Student: The target is a sulfur carrier protein: MTQHVVYVNGEARPLREETVAELLQSIGLPPEKPGIAVAVNAEIVPREAWRTHRLNPNDRVEIVQAVAGG

The starting design is an antibody Fv: VH: QVQLVQSGAEVKKPGASVKVSCKASGYTSKIYIMNWMRQAPGQGLEWMGWIINGADETTYADKFQGRVTFTLDTSISTAYMELSRLRSDDTAVYYCARIENIQGFTIFDKWGQGTLVTVSS VL: DVVMTQSPLSLPVTLGQPASISCRSSQSLEYRKGYFYLHWYLQKPGQSPQLLIYLASNRAWGVPDRFSGSGSGTDFTLKISRVEAEDVGVYYCMQGFYEPLTFGQGTKLEIK

The two are predicted to dock like this:
């Protein structure tokens, strides 16, 4: 099968078989950290859905944090 | 053109409450984290907290915990800040600022024009 | 809370001359290697703050190149190579790394 990608804040990265929660973990953002917002294809994915929302090829993921630390 | 437009100036007596609105327009992203700041006359800027859309999460600076409430009405792209049990040292200009995603980092690029709240007897 | 200390607090400058503002934080603002969550804002008279510099050294959109930021860790500097009349206002540094988010006291730049 063809190597697929997702776009995270505009940058392409290889798609793995992953949920939103797993994507966050892979980029160093613990999914339990407060103050993180996620949209996929311009639709908000609420925190309670992160563990079950699987990413598809060419998904555009937008991730915003309220503060950098903490 | 992205814009944050706040409600007009308010004059209140001690013990009352005030509710300031902040309407966003021109944004393409549905994610929003709205921060609130205030600036007392002749003083510097003070952060009050944030509210995040889609997660039903808020944080209030300790100083305001128990007196401030942030809400959102996403149907009209408007955030609200309500401050209760007002006292004279709450006289300030109140600002909203929406998180922007710049180069993958979250930054306060655009601020509302400010809302003067005057608390006097 | 992270204390942000600016100097000077008052900065009278002759038109066309350089200006420099210092900001020191009580804790390191390093987010990742080489990234510092220190931002500079200008509040012109009667206006809301506007972003000048983000992440210590990056100019915001539309900011003239006479503005530059530098520094690392706890010590940061904003420079204006040639001050113009439109640069009058109060300059604030802000840290966005620790809650509560905190601002410096402000540096009032005036033309003398």
């Amino acid at each position: 099968m063809t190597q697929h990608v997702v776009y995270v804040n505009g940058e392409a990265r290889p798609l793995r078989e992953e949920t939103v929660a797993e994507l966050l973990q892979s980029i160093g953002l613990p999914p339990e950290k407060p103050g993180i917002a996620v949209a996929v294809n311009a639709e908000i994915v609420p925190r309670e859905a992160w563990r079950t929302h699987r990413l598809n090829p060419n998904d555009r993921v937008e991730i915003v944090q309220a503060v950098a630390g903490g | 053109q992205v814009q944050l437009v706040q409600s007009g100036a308010e004059v209140k007596k001690p013990g009352a409450s005030v509710k300031v609105s902040c309407k966003a327009s021109g944004y393409t992203s549905k994610i929003y984290i709205m921060n609130w700041m205030r600036q007392a006359p002749g003083q510097g800027l003070e952060w009050m907290g944030w509210i995040i859309n889609g997660a039903d999460e808020t944080t209030y600076a300790d100083k305001f915990q128990g007196r401030v409430t942030f809400t959102l009405d996403t149907s009209i792209s408007t955030a609200y800040m309500e401050l209760s049990r007002l006292r004279s040292d709450d006289t300030a200009v109140y600002y909203c600022a929406r998180i922007e995603n710049i180069q993958g980092f979250t930054i306060f690029d655009k601020w509302g024009q400010g809302t003067l709240v005057t608390v006097s007897s | 809370d992270v204390v942000m200390t600016q100097s000077p607090l008052s900065l009278p400058v002759t038109l066309g001359q350089p200006a420099s503002i210092s900001c020191r934080s009580s804790q390191s603002l390093e987010y990742r290697k080489g990234y510092f969550y220190l931002h500079w804002y200008l509040q012109k008279p009667g206006q809301s703050p506007q972003l000048l510099i983000y992440l210590a050294s990056n100019r915001a959109w539309g900011v003239p190149d006479r503005f530059s930021g530098s520094g690392s860790g706890t010590d940061f500097t904003l420079k204006i190579s040639r001050v113009e009349a439109e640069d009058v206002g109060v300059y604030y540094c802000m840290q966005g790394f620790y809650e509560p988010l905190t601002f410096g006291q402000g540096t009032k730049l005036e033309i003398k």

How does it sit on the target?

Tutor: Every structure and outcome here is a computer prediction rather than a measurement. Numbering runs sequentially along each chain. Heavy-chain Ile31, Ile33 and Ile99 cover a largely hydrophobic face around the target's strand residues Ala37, Ala39 and Val64. Nearby, heavy-chain Lys30 and Glu57 form salt bridges with target Glu43 and Arg47, respectively. The light chain holds the target's tail from Val67 to Gly69. This design is our first reference.

Student: If heavy-chain I31P and I33R went in, would the complex be more or less stable?

Tutor: Far less stable, in the prediction. These CDR-H1 isoleucines cover the target's strands and both touch its Val64. The mutant has no reliable pose, so I can only infer that proline distorts the loop or that arginine's charge suits this nonpolar surface poorly.

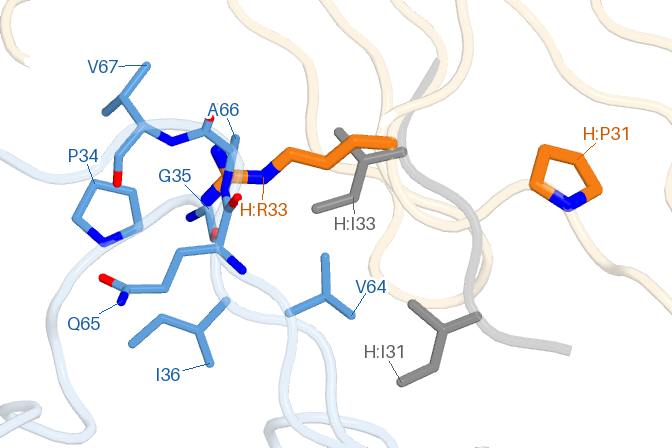
Heavy-chain I31P and I33R laid onto the reference pose near target Gly35, Val64 and Ala66, with old side chains gray, new ones orange and target residues blue. Throughout, dashed lines are the polar contacts of just the one model drawn; the discussion ignores those that don't recur across predictions.

Student: Heavy-chain N101H with light-chain Y37H: good idea or bad idea for binding?

Tutor: Neither, really. Predicted binding holds steady, and the reference stays. Heavy-chain His101 loses asparagine's hydrogen bond to target Asn9, while light-chain His37 still lays a ring against target Ala68. A new hydrogen bond from heavy-chain Thr106 to the target's Ala66 backbone may offset the loss.

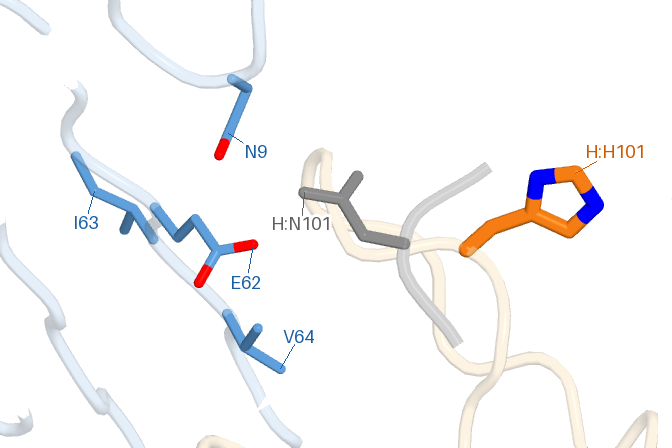
Heavy-chain N101H near target Asn9, Glu62 and Val64.

Student: Do heavy-chain K30P and G54A make the association less stable?

Tutor: No, it is predicted to become more stable. Pro30 trades lysine's salt bridge with target Glu43 for contact with target Ala39, Ala42 and Ile44. In CDR-H2, Gly54 only grazes the surface, whereas alanine's methyl group lets it settle against target Ala37 and Ile44. Closer nonpolar packing plausibly explains the gain, though neither mutation is tested alone. Both carry forward into the new reference.

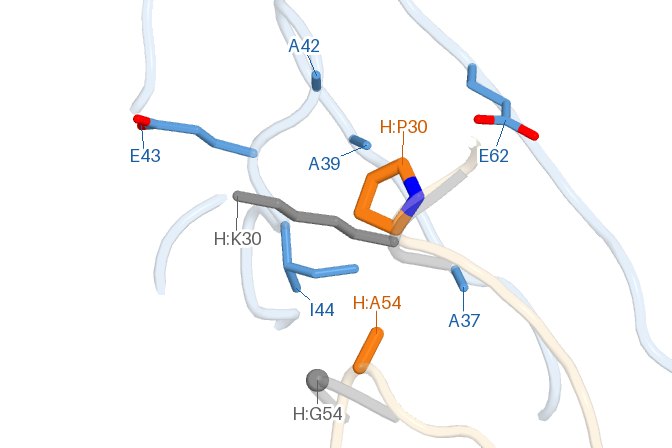
Heavy-chain K30P and G54A near target Ala37, Ala39, Ala42, Glu43 and Ile44.

Student: How would heavy-chain I52W and T106M change engagement with the target?

Tutor: They are predicted to weaken it greatly. In the reference, Ile52 rests against target Gly35, and Thr106 against target Val64 and Gln65. Both replacements are larger and may not fit, but the mutant cannot be placed reliably enough to tell.

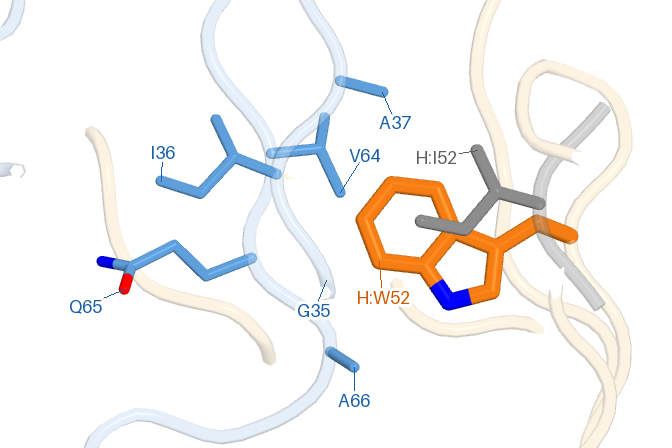
Heavy-chain I52W near target Gly35, Ile36 and Ala37.

Student: With heavy-chain I52N and light-chain G96Q, would the complex be more or less stable?

Tutor: More stable, as modelled. Heavy-chain Asn52 exchanges contact with target Gly35 for a hydrogen bond to the target's Ile36 backbone. Light-chain Gln96, replacing a glycine that only brushes the tail, hydrogen-bonds to the backbone of target Ala66 and pairs main chain to main chain with Ala68. Amide side chains suit exposed backbone because they both donate and accept hydrogen bonds.

CDR-H1 also rearranges: heavy-chain Tyr32 gains target Ala37, Ala39 and Ile44, while its neighbor Ile31 leaves Ala37 and Val38, and heavy-chain Ser29 releases target Glu62. The credit cannot be divided, and both mutations join the reference.

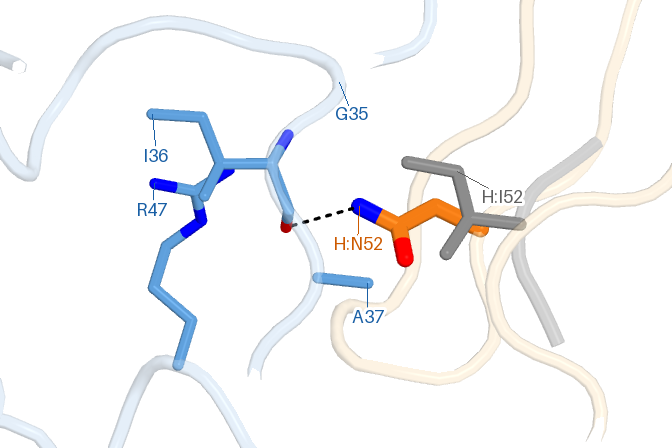
Heavy-chain I52N near target Gly35, Ile36 and Arg47.

Student: Heavy-chain N52L plus light-chain R32S: good or bad for binding?

Tutor: Bad; predicted binding drops. Leucine touches target Gly35 and Ala37, but its side chain cannot hydrogen-bond to Ile36. Serine loses the bond from light-chain Arg32 to the target's Gly28 backbone. CDR-H1 also reverts, taking heavy-chain Tyr32 off target Ala37, Ala39 and Ile44. Any of these losses could contribute.

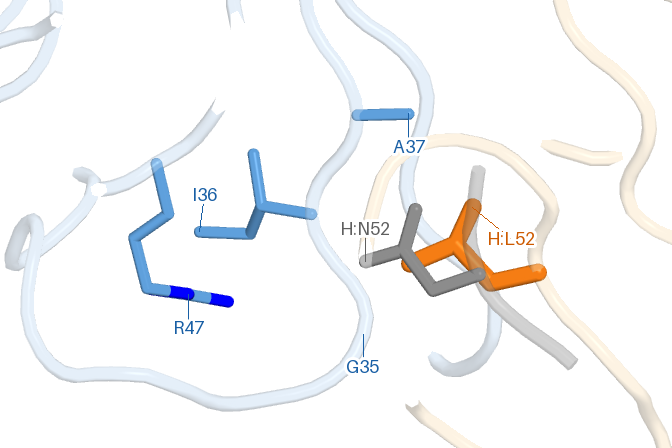
Heavy-chain N52L near target Gly35, Ile36 and Ala37.

Student: Do heavy-chain I102V and light-chain F97L destabilize the association?

Tutor: Yes, it is computed to be less stable. Heavy-chain position 102 has no lasting target contact either way. Light-chain Leu97 keeps target Ala68 and the main-chain bond to Gly69, but loses phenylalanine's packing against that glycine, which light-chain Tyr31 picks up. A flat ring may suit the tail better, though an indirect effect of Val102 is possible.

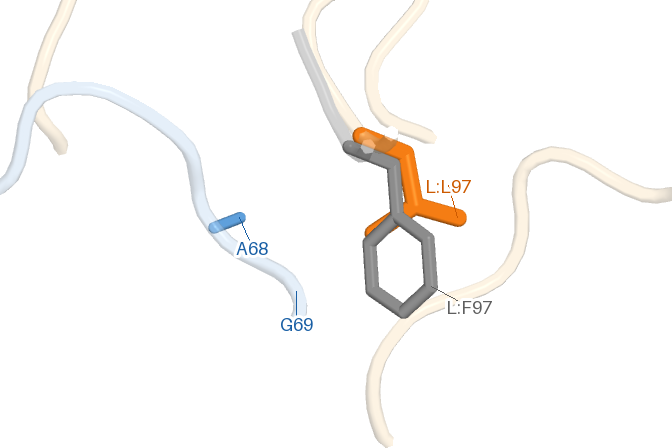
Light-chain F97L near target Ala68 and Gly69.

Student: What would heavy-chain Y32N and N53D do to engagement?

Tutor: Weaken it sharply, by the prediction. Tyr32 spans target Ala37, Ala39, Ile44, Glu62 and Val64, and Asn53 leans on that same Ile44. Neither replacement holds a contact, and heavy-chain Ala54 loses its backbone bond to target Arg47. Small polar or charged groups probably cover this hydrophobic patch poorly.

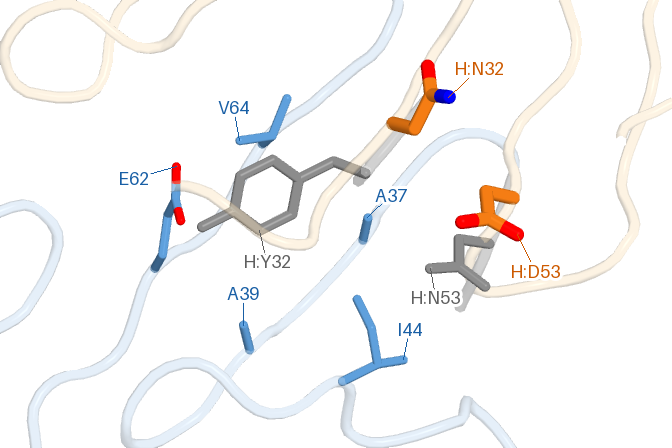
Heavy-chain Y32N and N53D near target Ala37, Ala39, Ile44 and Val64.

Student: If heavy-chain A55D and light-chain E30L went in, would stability rise or fall?

Tutor: The modelled complex is about equally stable, so neither is kept. Heavy-chain Asp55 turns simple contact with target Arg47 into a salt bridge, while light-chain position 30 stays off the target. However, heavy-chain Tyr32 loses target Ala37 and Ala39 as CDR-H1 shifts. That, or the cost of stripping water from the charges, may cancel the benefit.

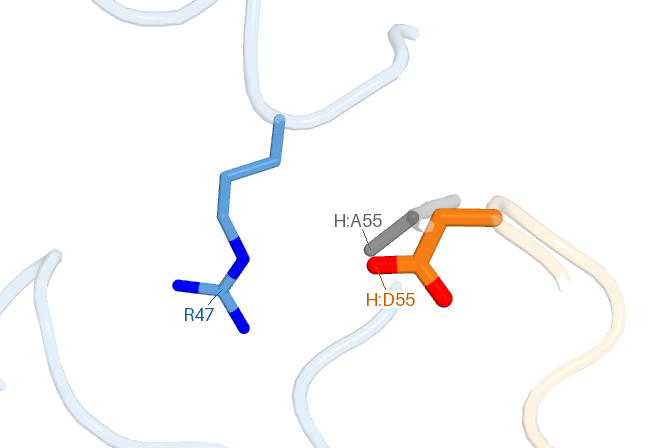
Heavy-chain A55D beside target Arg47.

Student: Is heavy-chain Y32K with light-chain Y37H a good idea for binding?

Tutor: A bad one; predicted binding falls steeply. Lysine holds none of heavy-chain Tyr32's contacts, and heavy-chain Asn101 loses a hydrogen bond to target Glu62. Light-chain His37 still meets target Ala68 and is tolerated in the earlier pairing, so losing the heavy-chain ring is the likelier cause.

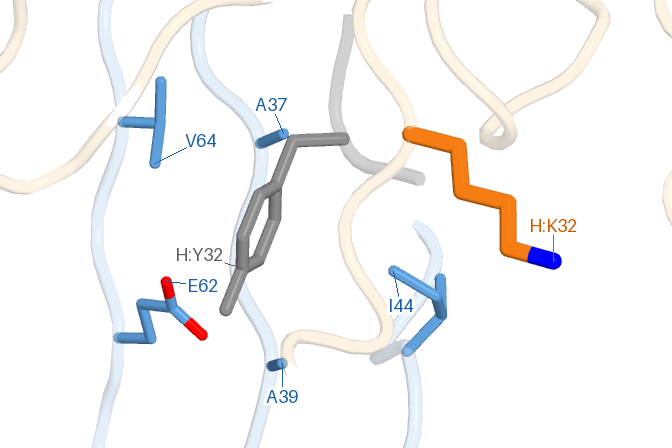
Heavy-chain Y32K near target Ala37, Ile44, Glu62 and Val64.

Student: Do light-chain R32Y and Q96R make the association less stable?

Tutor: Yes, much less stable in the prediction. Tyrosine gives up the bond to the target's Gly28 backbone. Arg96 keeps glutamine's hydrogen bonds and adds one to the backbone of target Gln65, so the contacts hardly explain so large a drop. Confining a positive charge beside the uncharged tail may be costly.

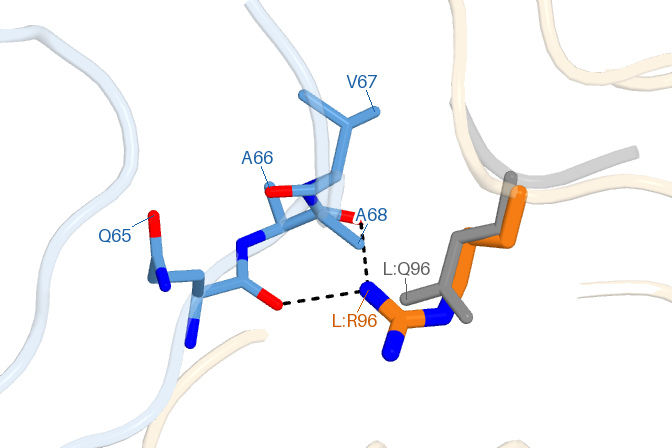
Light-chain Q96R near target Gln65, Ala66 and Ala68.

Student: How would heavy-chain I33W and E57V alter engagement?

Tutor: Computed engagement is far weaker, with no dependable pose. Ile33 nestles among target Gly35, Ala37, Gln65 and Ala66, where tryptophan may be too bulky. Glu57 touches target Pro34, hydrogen-bonds to the Gly35 backbone and pairs with Arg47. Valine's side chain can supply neither polar interaction.

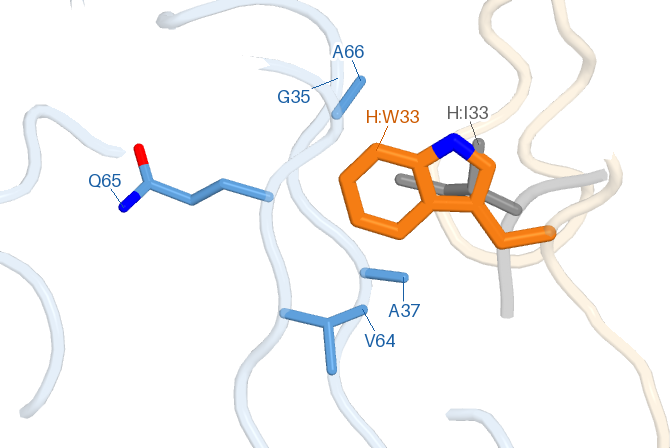
Heavy-chain I33W laid onto the reference pose near target Gly35, Ala37, Gln65 and Ala66.

Student: Would heavy-chain T106N and light-chain R32I leave the complex more or less stable?

Tutor: Less stable, as predicted. Heavy-chain Asn106 retains threonine's contact with target Val64 and its bond to the Gln65 backbone, adding another to Ile63. But isoleucine loses the link to target Gly28, and light-chain Gln96 releases target Ala66. Those losses may outweigh the new bond.

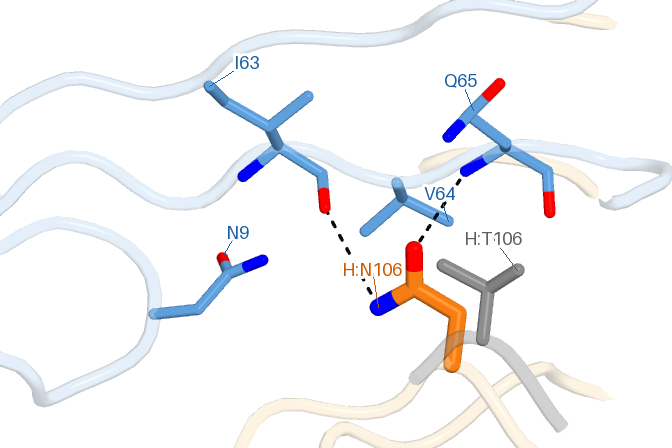
Heavy-chain T106N near target Ile63, Val64 and Gln65.

Student: Heavy-chain I31A and T106D: good idea or bad?

Tutor: Bad; expected binding drops a long way. Ile31 only skims target Ile44, whereas Ala31 settles on target Ala37 and Val38, and heavy-chain Tyr32 leaves Ala37, Ala39 and Ile44. Asp106 keeps the bond to the target's Gln65 backbone but puts a charge against its Val64. Either the displaced tyrosine or that charge could be responsible.

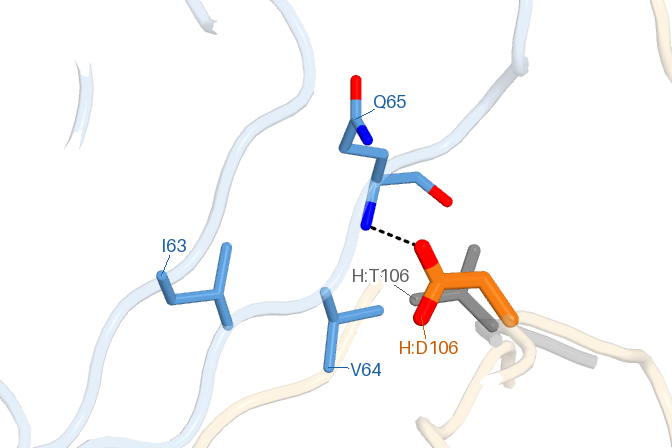
Heavy-chain T106D near target Ile63, Val64 and Gln65.

Student: Do heavy-chain N101Y and G104H loosen the association?

Tutor: Yes, greatly, according to the prediction. Asn101 hydrogen-bonds to target Asn9 and Glu62; tyrosine touches both but bonds only to Glu62. His104 reaches target Glu11, where glycine merely grazes Asn9. The added bulk may strain CDR-H3, though the contacts alone do not account for a loss this size.

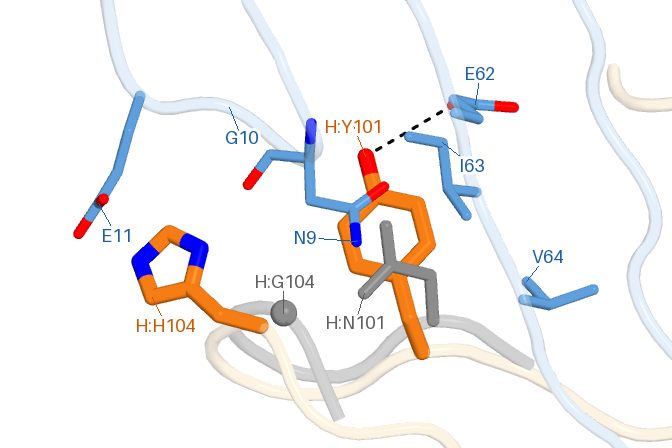
Heavy-chain N101Y and G104H near target Asn9, Glu11 and Glu62.

Student: How would engagement change with heavy-chain N101W and light-chain E99A?

Tutor: It is predicted to weaken. Tryptophan lies against target Asn9 without asparagine's hydrogen bonds, and the short alanine scarcely reaches target Val67, which light-chain Glu99 contacts. Heavy-chain Tyr32 gains a bond to target Glu62 and heavy-chain Trp50 reaches Val67, apparently without making up the difference.

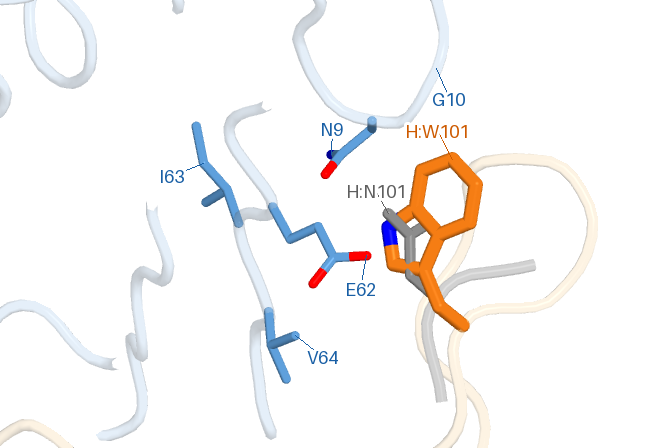
Heavy-chain N101W near target Asn9, Glu62 and Val64.

Student: If heavy-chain N101D and light-chain F97W went in, would the complex be more or less stable?

Tutor: Far less stable, as computed. Heavy-chain Asp101 loses the amide's hydrogen bonds and puts a negative charge near target Glu62, making repulsion a likely contributor. Light-chain Trp97 preserves the contacts with target Ala68 and Gly69, although light-chain Tyr31 loses Ala68, so the larger ring may cost something too.

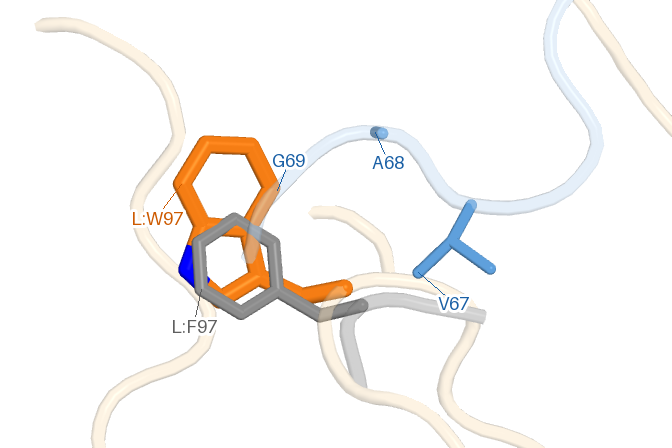
Light-chain F97W near target Val67, Ala68 and Gly69.

Student: Light-chain R32S with F97L: good or bad for binding?

Tutor: Bad; modelled binding drops. Serine loses the bond to the target's Gly28 backbone, while leucine here keeps phenylalanine's contacts with target Ala68 and Gly69. That points toward the missing arginine, but both designs containing F97L fare worse, so leucine may share the blame.

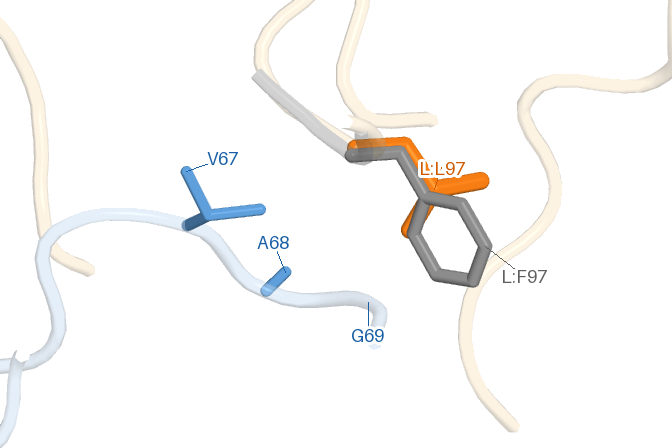
Light-chain F97L near target Val67, Ala68 and Gly69.

Student: Which design comes out best overall?

Tutor: The one carrying heavy-chain K30P, I52N and G54A with light-chain G96Q. It is predicted to bind far better than the start, with a confidently modelled interface. Its sequence is: VH: QVQLVQSGAEVKKPGASVKVSCKASGYTSPIYIMNWMRQAPGQGLEWMGWINNAADETTYADKFQGRVTFTLDTSISTAYMELSRLRSDDTAVYYCARIENIQGFTIFDKWGQGTLVTVSS VL: DVVMTQSPLSLPVTLGQPASISCRSSQSLEYRKGYFYLHWYLQKPGQSPQLLIYLASNRAWGVPDRFSGSGSGTDFTLKISRVEAEDVGVYYCMQQFYEPLTFGQGTKLEIK

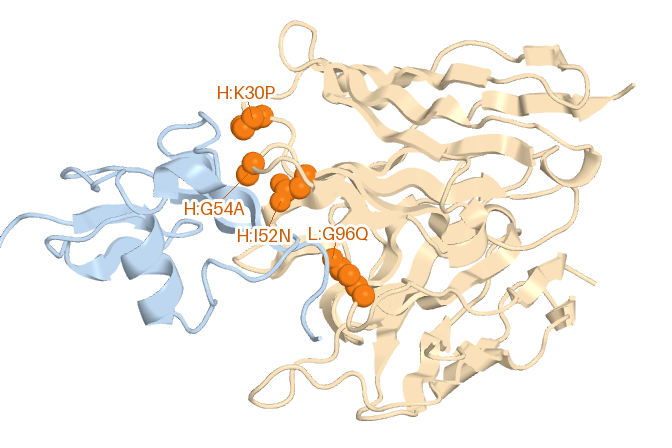
The whole final complex, with the target pale blue, the binder pale orange and side chains that differ from the start as orange spheres.

Student: What does this target want from a binder?

Tutor: The predictions favor nonpolar cover over target Ala37, Ala39, Ile44 and Val64. The heavy chain supplies it with aromatic Tyr32, medium-sized Ile33, and compact Pro30 and Ala54.

They also favor hydrogen bonds to the target's backbone: from heavy-chain Asn52 to Ile36 and Thr106 to Gln65, and from light-chain Arg32 to Gly28 and Gln96 to Ala66. At the edges, heavy-chain Asn101 offers a neutral amide to target Asn9 and Glu62, heavy-chain Glu57 pairs with target Arg47, and light-chain Phe97 lines the tail.

Because the mutations come in pairs, these individual roles are inferences. Still, the predictions argue against removing heavy-chain Tyr32 or light-chain Arg32, putting large rings at heavy-chain 33, 52 or 101, or adding charge at heavy-chain 101 and 106 or light-chain 96. An extra salt bridge or hydrogen bond need not improve predicted binding when existing contacts are lost along the way.